Student: The target is a SufE family protein from Chloroflexota: MSDAQAPLPAPLQAIIDDFRDMSREEKLETLLEFSEQLPALPAPLRASAPLERVDECATPVDIAFELRDRQIFFHFDIPPESPTVRGFAEILRQGLNGLEPKEIVRLPNDIYYRMGLQSALSPQRLNGVHFMVVHLKLVAARGLAQLGQ

The starting design is a 72-residue minibinder: ERYRIEIIEELLEFIEVAIRAIEEYRAAAPSSDPRERARNIARQARLRELIAKLEVLLAENFEKLEEFLRRQ

Backbone model:
Amino acid sequence: MSDAQAPLPAPLQAIIDDFRDMSREEKLETLLEFSEQLPALPAPLRASAPLERVDECATPVDIAFELRDRQIFFHFDIPPESPTVRGFAEILRQGLNGLEPKEIVRLPNDIYYRMGLQSALSPQRLNGVHFMVVHLKLVAARGLAQLGQ
Amino acid sequence: ERYRIEIIEELLEFIEVAIRAIEEYRAAAPSSDPRERARNIARQARLRELIAKLEVLLAENFEKLEEFLRRQ
């Protein structure tokens, strides 16, 4: 069974590989570090772009995107109370920004499992990071549709 | 509101993670390299600042939880 090991974009795969070898506490500390790197949603996008809400998260999580020359760039609005989903969002940004929307749509939903987060996070937080990927793929599908127009 | 307890639990967990990280950095044998010692001190300072921020958020979320319970 090679489905769980299907290749991911190289930048994302590198981060996943680092996480796999970490202890639970190292994973959490690393998520906290990524959480601190997450940029704020740019003011122009907040004012004008449609936002995709991830309702499955405990705090408000909004996703926006930009397209530039068939490349997609993700932006997140996530409160500081949620270091888990903030950290995961930054990992997705660093691993996926600059790809084509079709590459995002093809992602597996189980990225958190490949990182070993299923043993580090509560069920509610696992549900949140799972659905962040689902919603990211929906956002990317919208980006793909825009390119076909 | 319905996730308030889960938010509080997450904040507590990350405060605890940050505290343990500081204790690990503090307990490590001092490096003979002055640059490594400075990096260790800076890392601890960043974690202390983060703890202060998370504690403010924790207090705010407890206040909101208490307000919600009073209205039940």

How does it sit?

Tutor: Every structure and outcome here is computed, not measured. The binder's first helix lays F14 against target L28, L32, P83 and T84. Its E10 hydrogen-bonds to target T84, and its E13 forms salt bridges with target R24 and R125. The second helix adds contacts through L50 and L57. Each mutant is built on, and compared with, the best design so far, called the reference.

Student: Binder L50 touches target L32 and E36, L57 touches target P80 and E81, and loop residue D33 has no steady partner. Is D33G+L50I+L57H harmful or helpful?

Tutor: Helpful, by prediction, so it becomes the reference. I50 and H57 keep the same partners and G33 has none, leaving the gain unexplained.

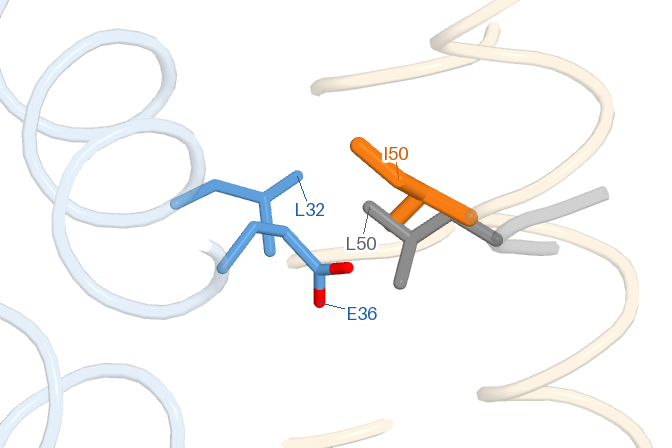
L50I beside target L32 and E36, with the old side chain gray, the new one orange and target residues blue. Only one of the repeated predictions is pictured each time, with dashes for its possible hydrogen bonds; only those that persist from model to model count as bonds in the text.

Student: True or false: E10Q+F14Y+I50M+L54G strengthens binding. It alters the contacts of binder E10, F14 and I50, plus L54, which grazes target L32, P80 and P83.

Tutor: False; predicted binding gets far weaker, with no reliable placement. Glycine may loosen the second helix, or tyrosine may suit the hydrophobic patch poorly, but the effects cannot be separated.

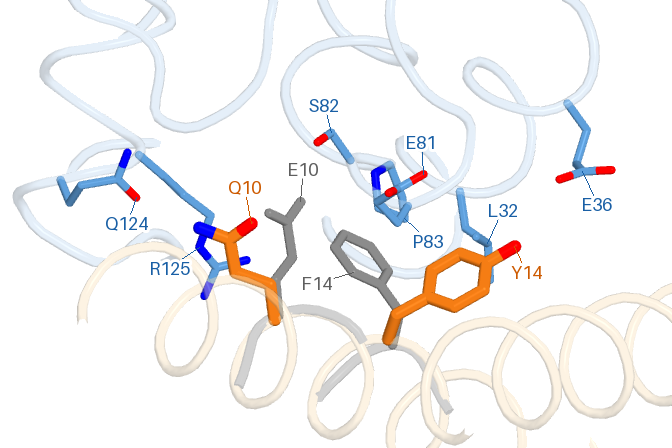
F14Y and E10Q, overlaid on the reference pose, near target L32, P83 and R125.

Student: Binder Y25 hydrogen-bonds to target E29, and K53 pairs with target E36. Changing both along with F14 and I50, how does F14Q+Y25H+I50L+K53I fare?

Tutor: Far worse in the prediction, which finds no convincing way to dock it. Giving up an aromatic ring and a salt bridge together plausibly costs too much.

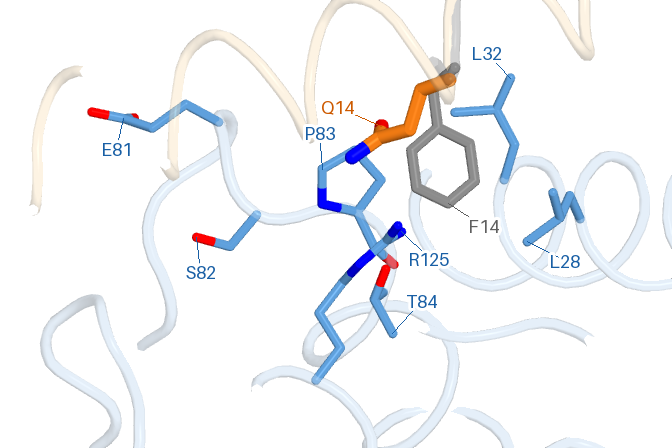
F14Q, overlaid on the reference pose, near target L28, L32 and P83.

Student: Binder L11 rests on target E81, and A18 brushes target L32. Would L11Q+E13K+F14Y+A18P hurt binding?

Tutor: Yes, it's predicted to hurt badly, leaving the binding mode uncertain. K13 would face two target arginines, and proline could disrupt the first helix, among other possible causes.

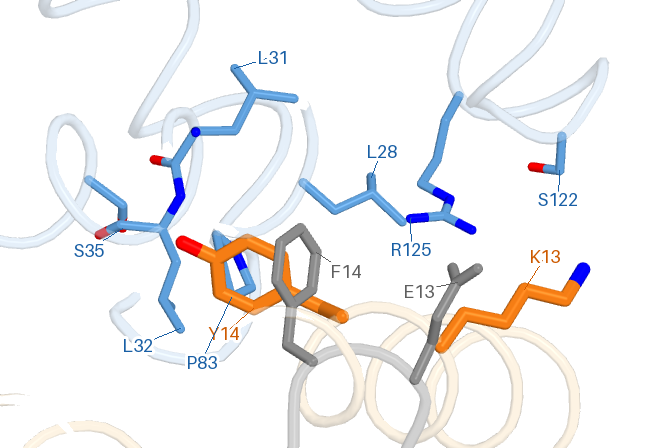
F14Y and E13K, overlaid on the reference pose, near target L28, L32 and R125.

Student: Binder E6 touches target Q124, N61 just reaches target E81, and E1 has no lasting contact. Would E1M+E6D+F14Y+N61Q help or hurt?

Tutor: Hurt, greatly, and no trustworthy complex is predicted. Tyrosine's hydroxyl may be hard to bury among the target's leucines, though the other mutations could also be responsible.

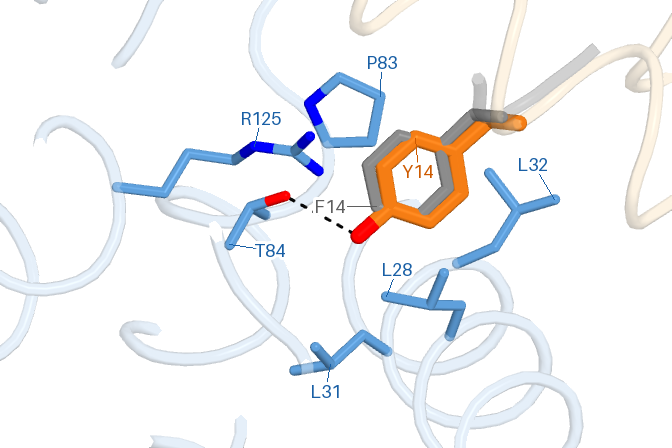
F14Y among target L28, L32, P83 and T84.

Student: Binder A21 touches target E29, while R43, R46 and A52 on the second helix lack steady partners. Does A21R+R43K+R46T+A52P tend to improve or spoil binding?

Tutor: It tends to improve predicted binding, and all four mutations enter the reference. R21 forms salt bridges with target E26 and E29 and lies against target E25. K43 pairs with target E33, which T46 grazes, while P52 makes no steady contact. Matching this acidic helix with positive charge probably helps, although no mutation is tested alone.

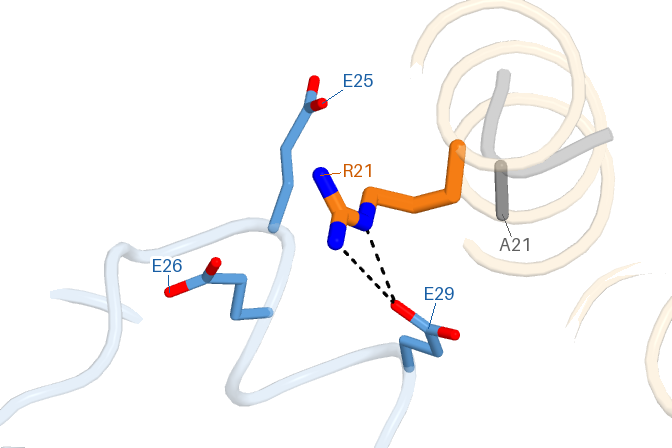
A21R beside target E25, E26 and E29.

Student: Binder I7 touches target E81, F14 covers the hydrophobic patch, and R20 pairs with target E25. Is I7L+F14H+R20K harmful or helpful?

Tutor: Very harmful, apparently; the prediction cannot place the binder with confidence. The smaller, more polar histidine is my main suspect, since the other two swaps are conservative.

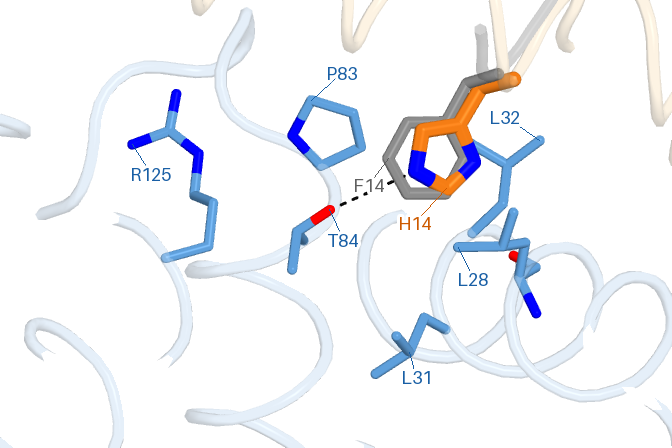
F14H among target L28, L32 and P83.

Student: Binder H57 lies against target P80 and E81. True or false: the reversion H57L strengthens binding.

Tutor: True, modelled binding improves, and this becomes the reference. Leucine touches the same two residues, perhaps fitting the proline ring and glutamate's carbon chain better. The first mutant's gain therefore probably comes from D33G, L50I or both.

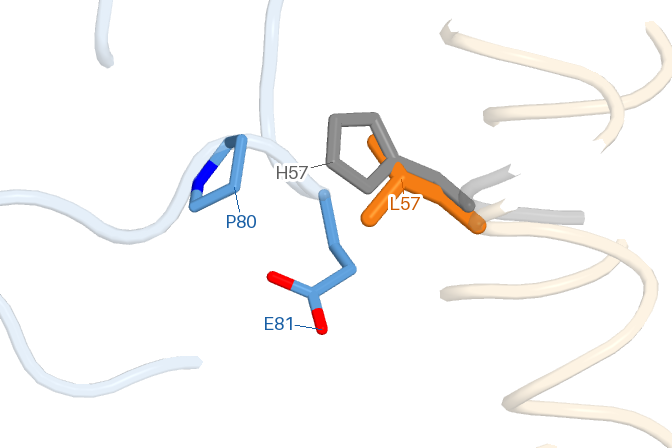
H57L against target P80 and E81.

Student: Binder R21 and Y25 both engage target E29, E24 sits near the like-charged target E25, and L57 meets target P80 and E81. How does R21Y+E24Q+Y25K+L57N fare?

Tutor: Much worse, with no dependable pose predicted. Losing R21's salt bridges and L57's nonpolar surface may outweigh any relief from repulsion.

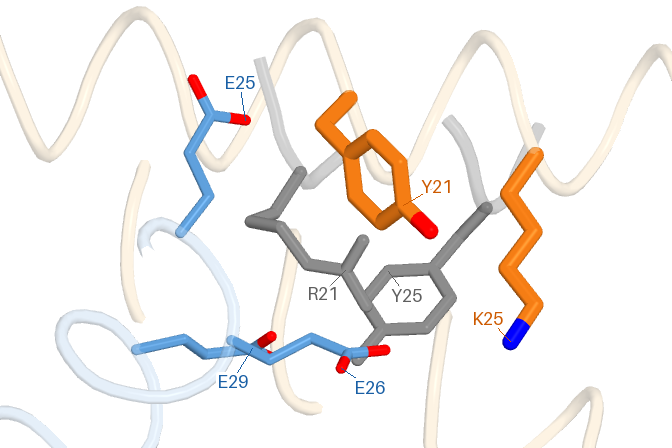
R21Y and Y25K, overlaid on the reference pose, near target E25, E26 and E29.

Student: Binder E13 bridges target R24 and R125 and touches target L28. Would E13H hurt?

Tutor: Yes, it's predicted to hurt severely. Histidine still touches target L28 and hydrogen-bonds to target R125, but both salt bridges vanish, as does binder V17's contact with target E25. This single mutation suggests that the negative charge itself matters.

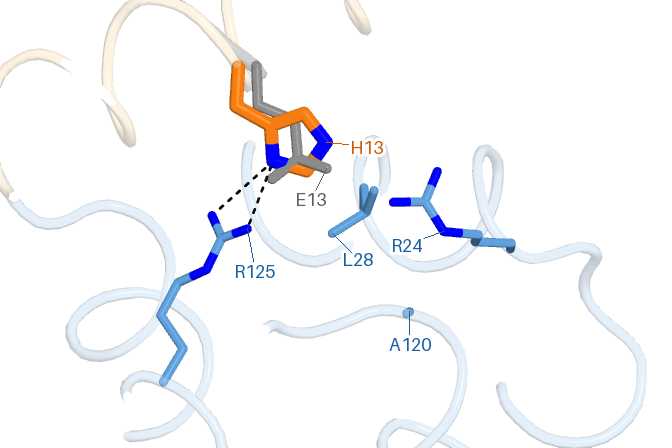
E13H beside target R24, L28 and R125.

Student: With binder F14 on the hydrophobic patch, E24 near target E25 and Y25 bonded to target E29, would F14Y+E24A+Y25H help or hurt?

Tutor: Hurt, by a wide computed margin. The binder shifts, none of the new residues holds a contact, and E13 loses target L28 and R125. Every mutant carrying F14Y does badly, which casts suspicion on the hydroxyl without isolating it.

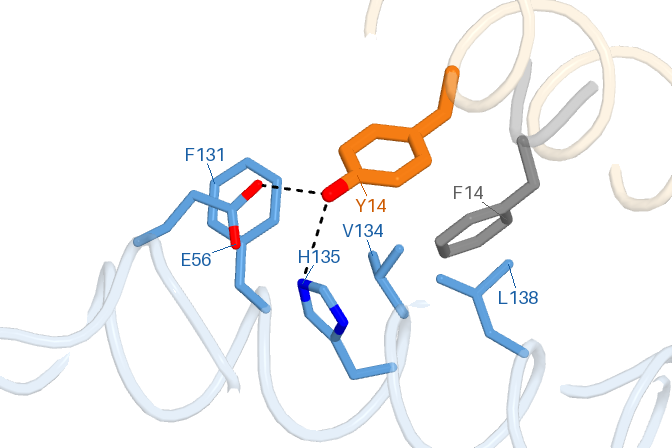
F14Y, with the reference binder overlaid on the mutant's pose, near target F131, V134 and H135.

Student: Binder V17 touches target E25 and L28, K43 pairs with target E33, and L47 rests on target E29. Does V17E+K43Y+L47Y tend to improve or spoil binding?

Tutor: It tends to spoil predicted binding, and the binder sits differently. E17 pairs with target K137, while Y43 and Y47 hydrogen-bond to target N127 and N109, respectively. Adding an acid and removing a base probably disfavors the original acidic site.

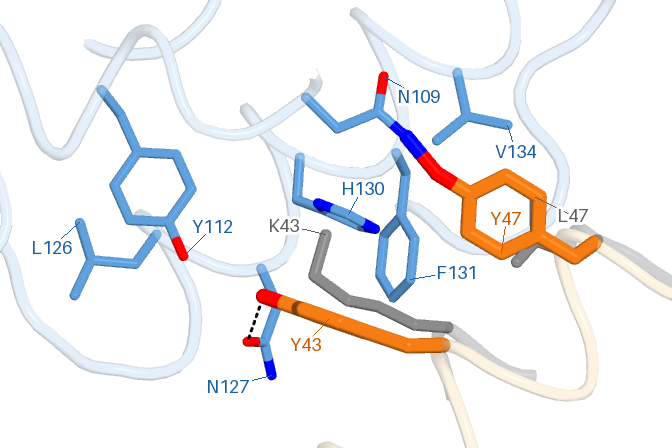
K43Y and L47Y, with the reference binder overlaid on the mutant's pose, near target N109, N127, F131 and V134.

Student: Binder N61 only skims target E81. Is N61Q harmful or helpful?

Tutor: Strongly harmful, according to the prediction. Q61 skims the same residue, but binder L57 loses its contact there. The longer side chain may disturb that packing, though the contacts hardly explain so large a drop. The earlier mutant containing N61Q thus cannot be blamed simply on F14Y.

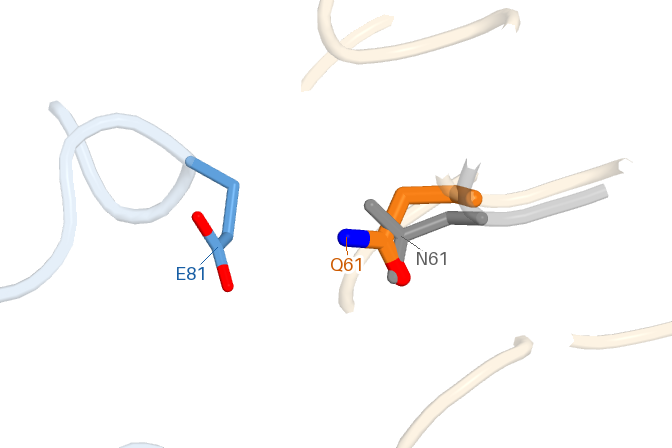
N61Q beside target E81.

Student: Binder L11 and N61 border target E81, L54 touches target L32, and E24 lies near target E25. True or false: L11E+E24L+L54M+N61E strengthens binding.

Tutor: False; it is expected to be far weaker. M54 keeps target L32 and L24 has no steady partner. E11 and E61 both sit by target E81, which binder L57 no longer touches. Charge repulsion there is a likely contributor.

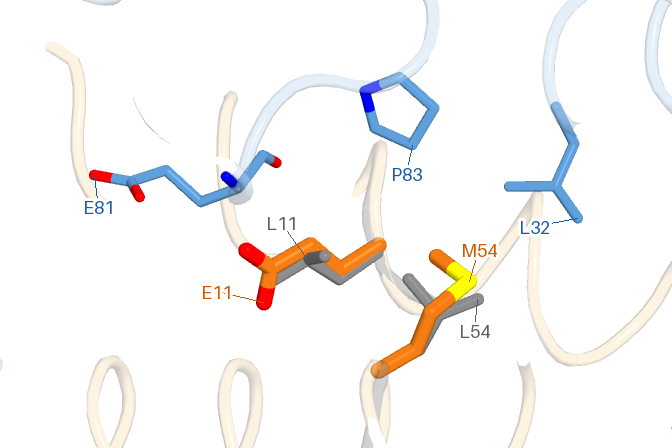
L54M and L11E near target L32, E81 and P83.

Student: Binder I7 nestles against target T59 and E81. Would I7K help or hurt?

Tutor: Hurt, by prediction. K7 hydrogen-bonds to target T59 and S82, and binder R4 gains a salt bridge with target E81, yet binder L57 loses that glutamate. The new polar bonds may not repay the cost of stripping water from lysine.

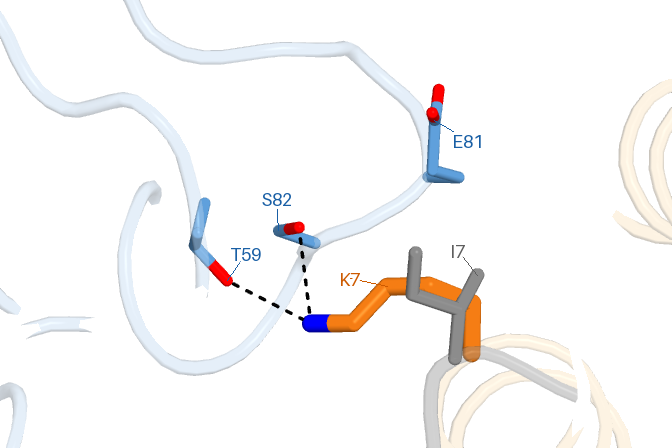
I7K beside target T59, E81 and S82.

Student: Binder Y3 touches target A58, V17 touches target E25 and L28, and R21 and K43 pair with target glutamates. Would Y3W+V17I+R21E+K43E hurt?

Tutor: Yes, it's predicted to hurt a great deal, with no clear docking position. The two charge reversals probably turn attraction into repulsion, though the bulkier W3 and I17 may contribute.

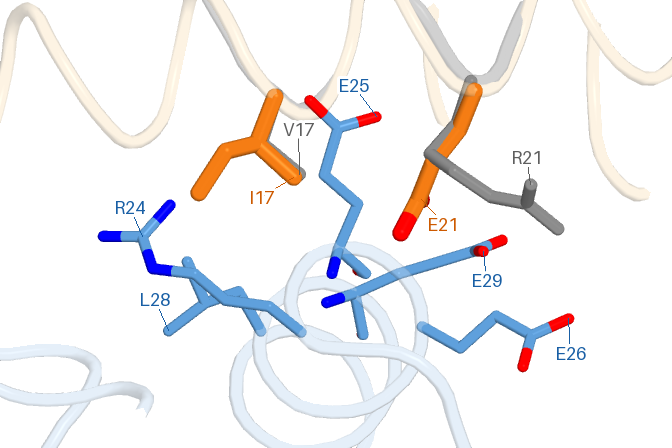
R21E and V17I, overlaid on the reference pose, near target E25, E26, L28 and E29.

Student: Which design comes out best?

Tutor: The one carrying A21R+D33G+R43K+R46T+L50I+A52P, with L57 restored. Its modelled interface is confident, and it is predicted to bind far better than the start: ERYRIEIIEELLEFIEVAIRRIEEYRAAAPSSGPRERARNIAKQATLREIIPKLEVLLAENFEKLEEFLRRQ

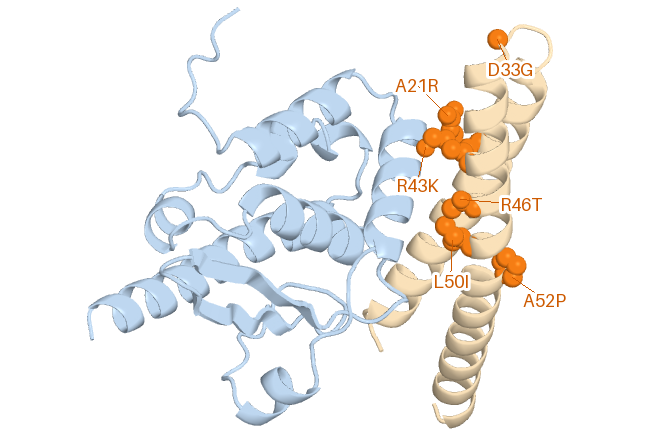
The final complex, with the target pale blue, the binder pale orange and side chains that differ from the start as orange spheres.

Student: What does this target want from a binder?

Tutor: The predictions favor a nonpolar center flanked by matching charges. Binder F14 covers target L28, L32 and P83, supported by aliphatic V17, I50 and L54. On one side, they favor an acid at binder position 13 for target R24 and R125, with binder E10 bonding to target T84. On the other, they favor bases at binder positions 20, 21, 43 and 53, facing target E25, E26, E29, E33 and E36. Against the target loop holding P80 and E81, they prefer nonpolar I7 and L57 on the binder, with asparagine at 61.

Single mutations support the choices at binder positions 7, 13, 57 and 61; the rest is inferred from contacts and combined mutations. The predictions disfavor more polar replacements for binder F14, removing binder E13's charge, and adding acids beside the target's glutamates.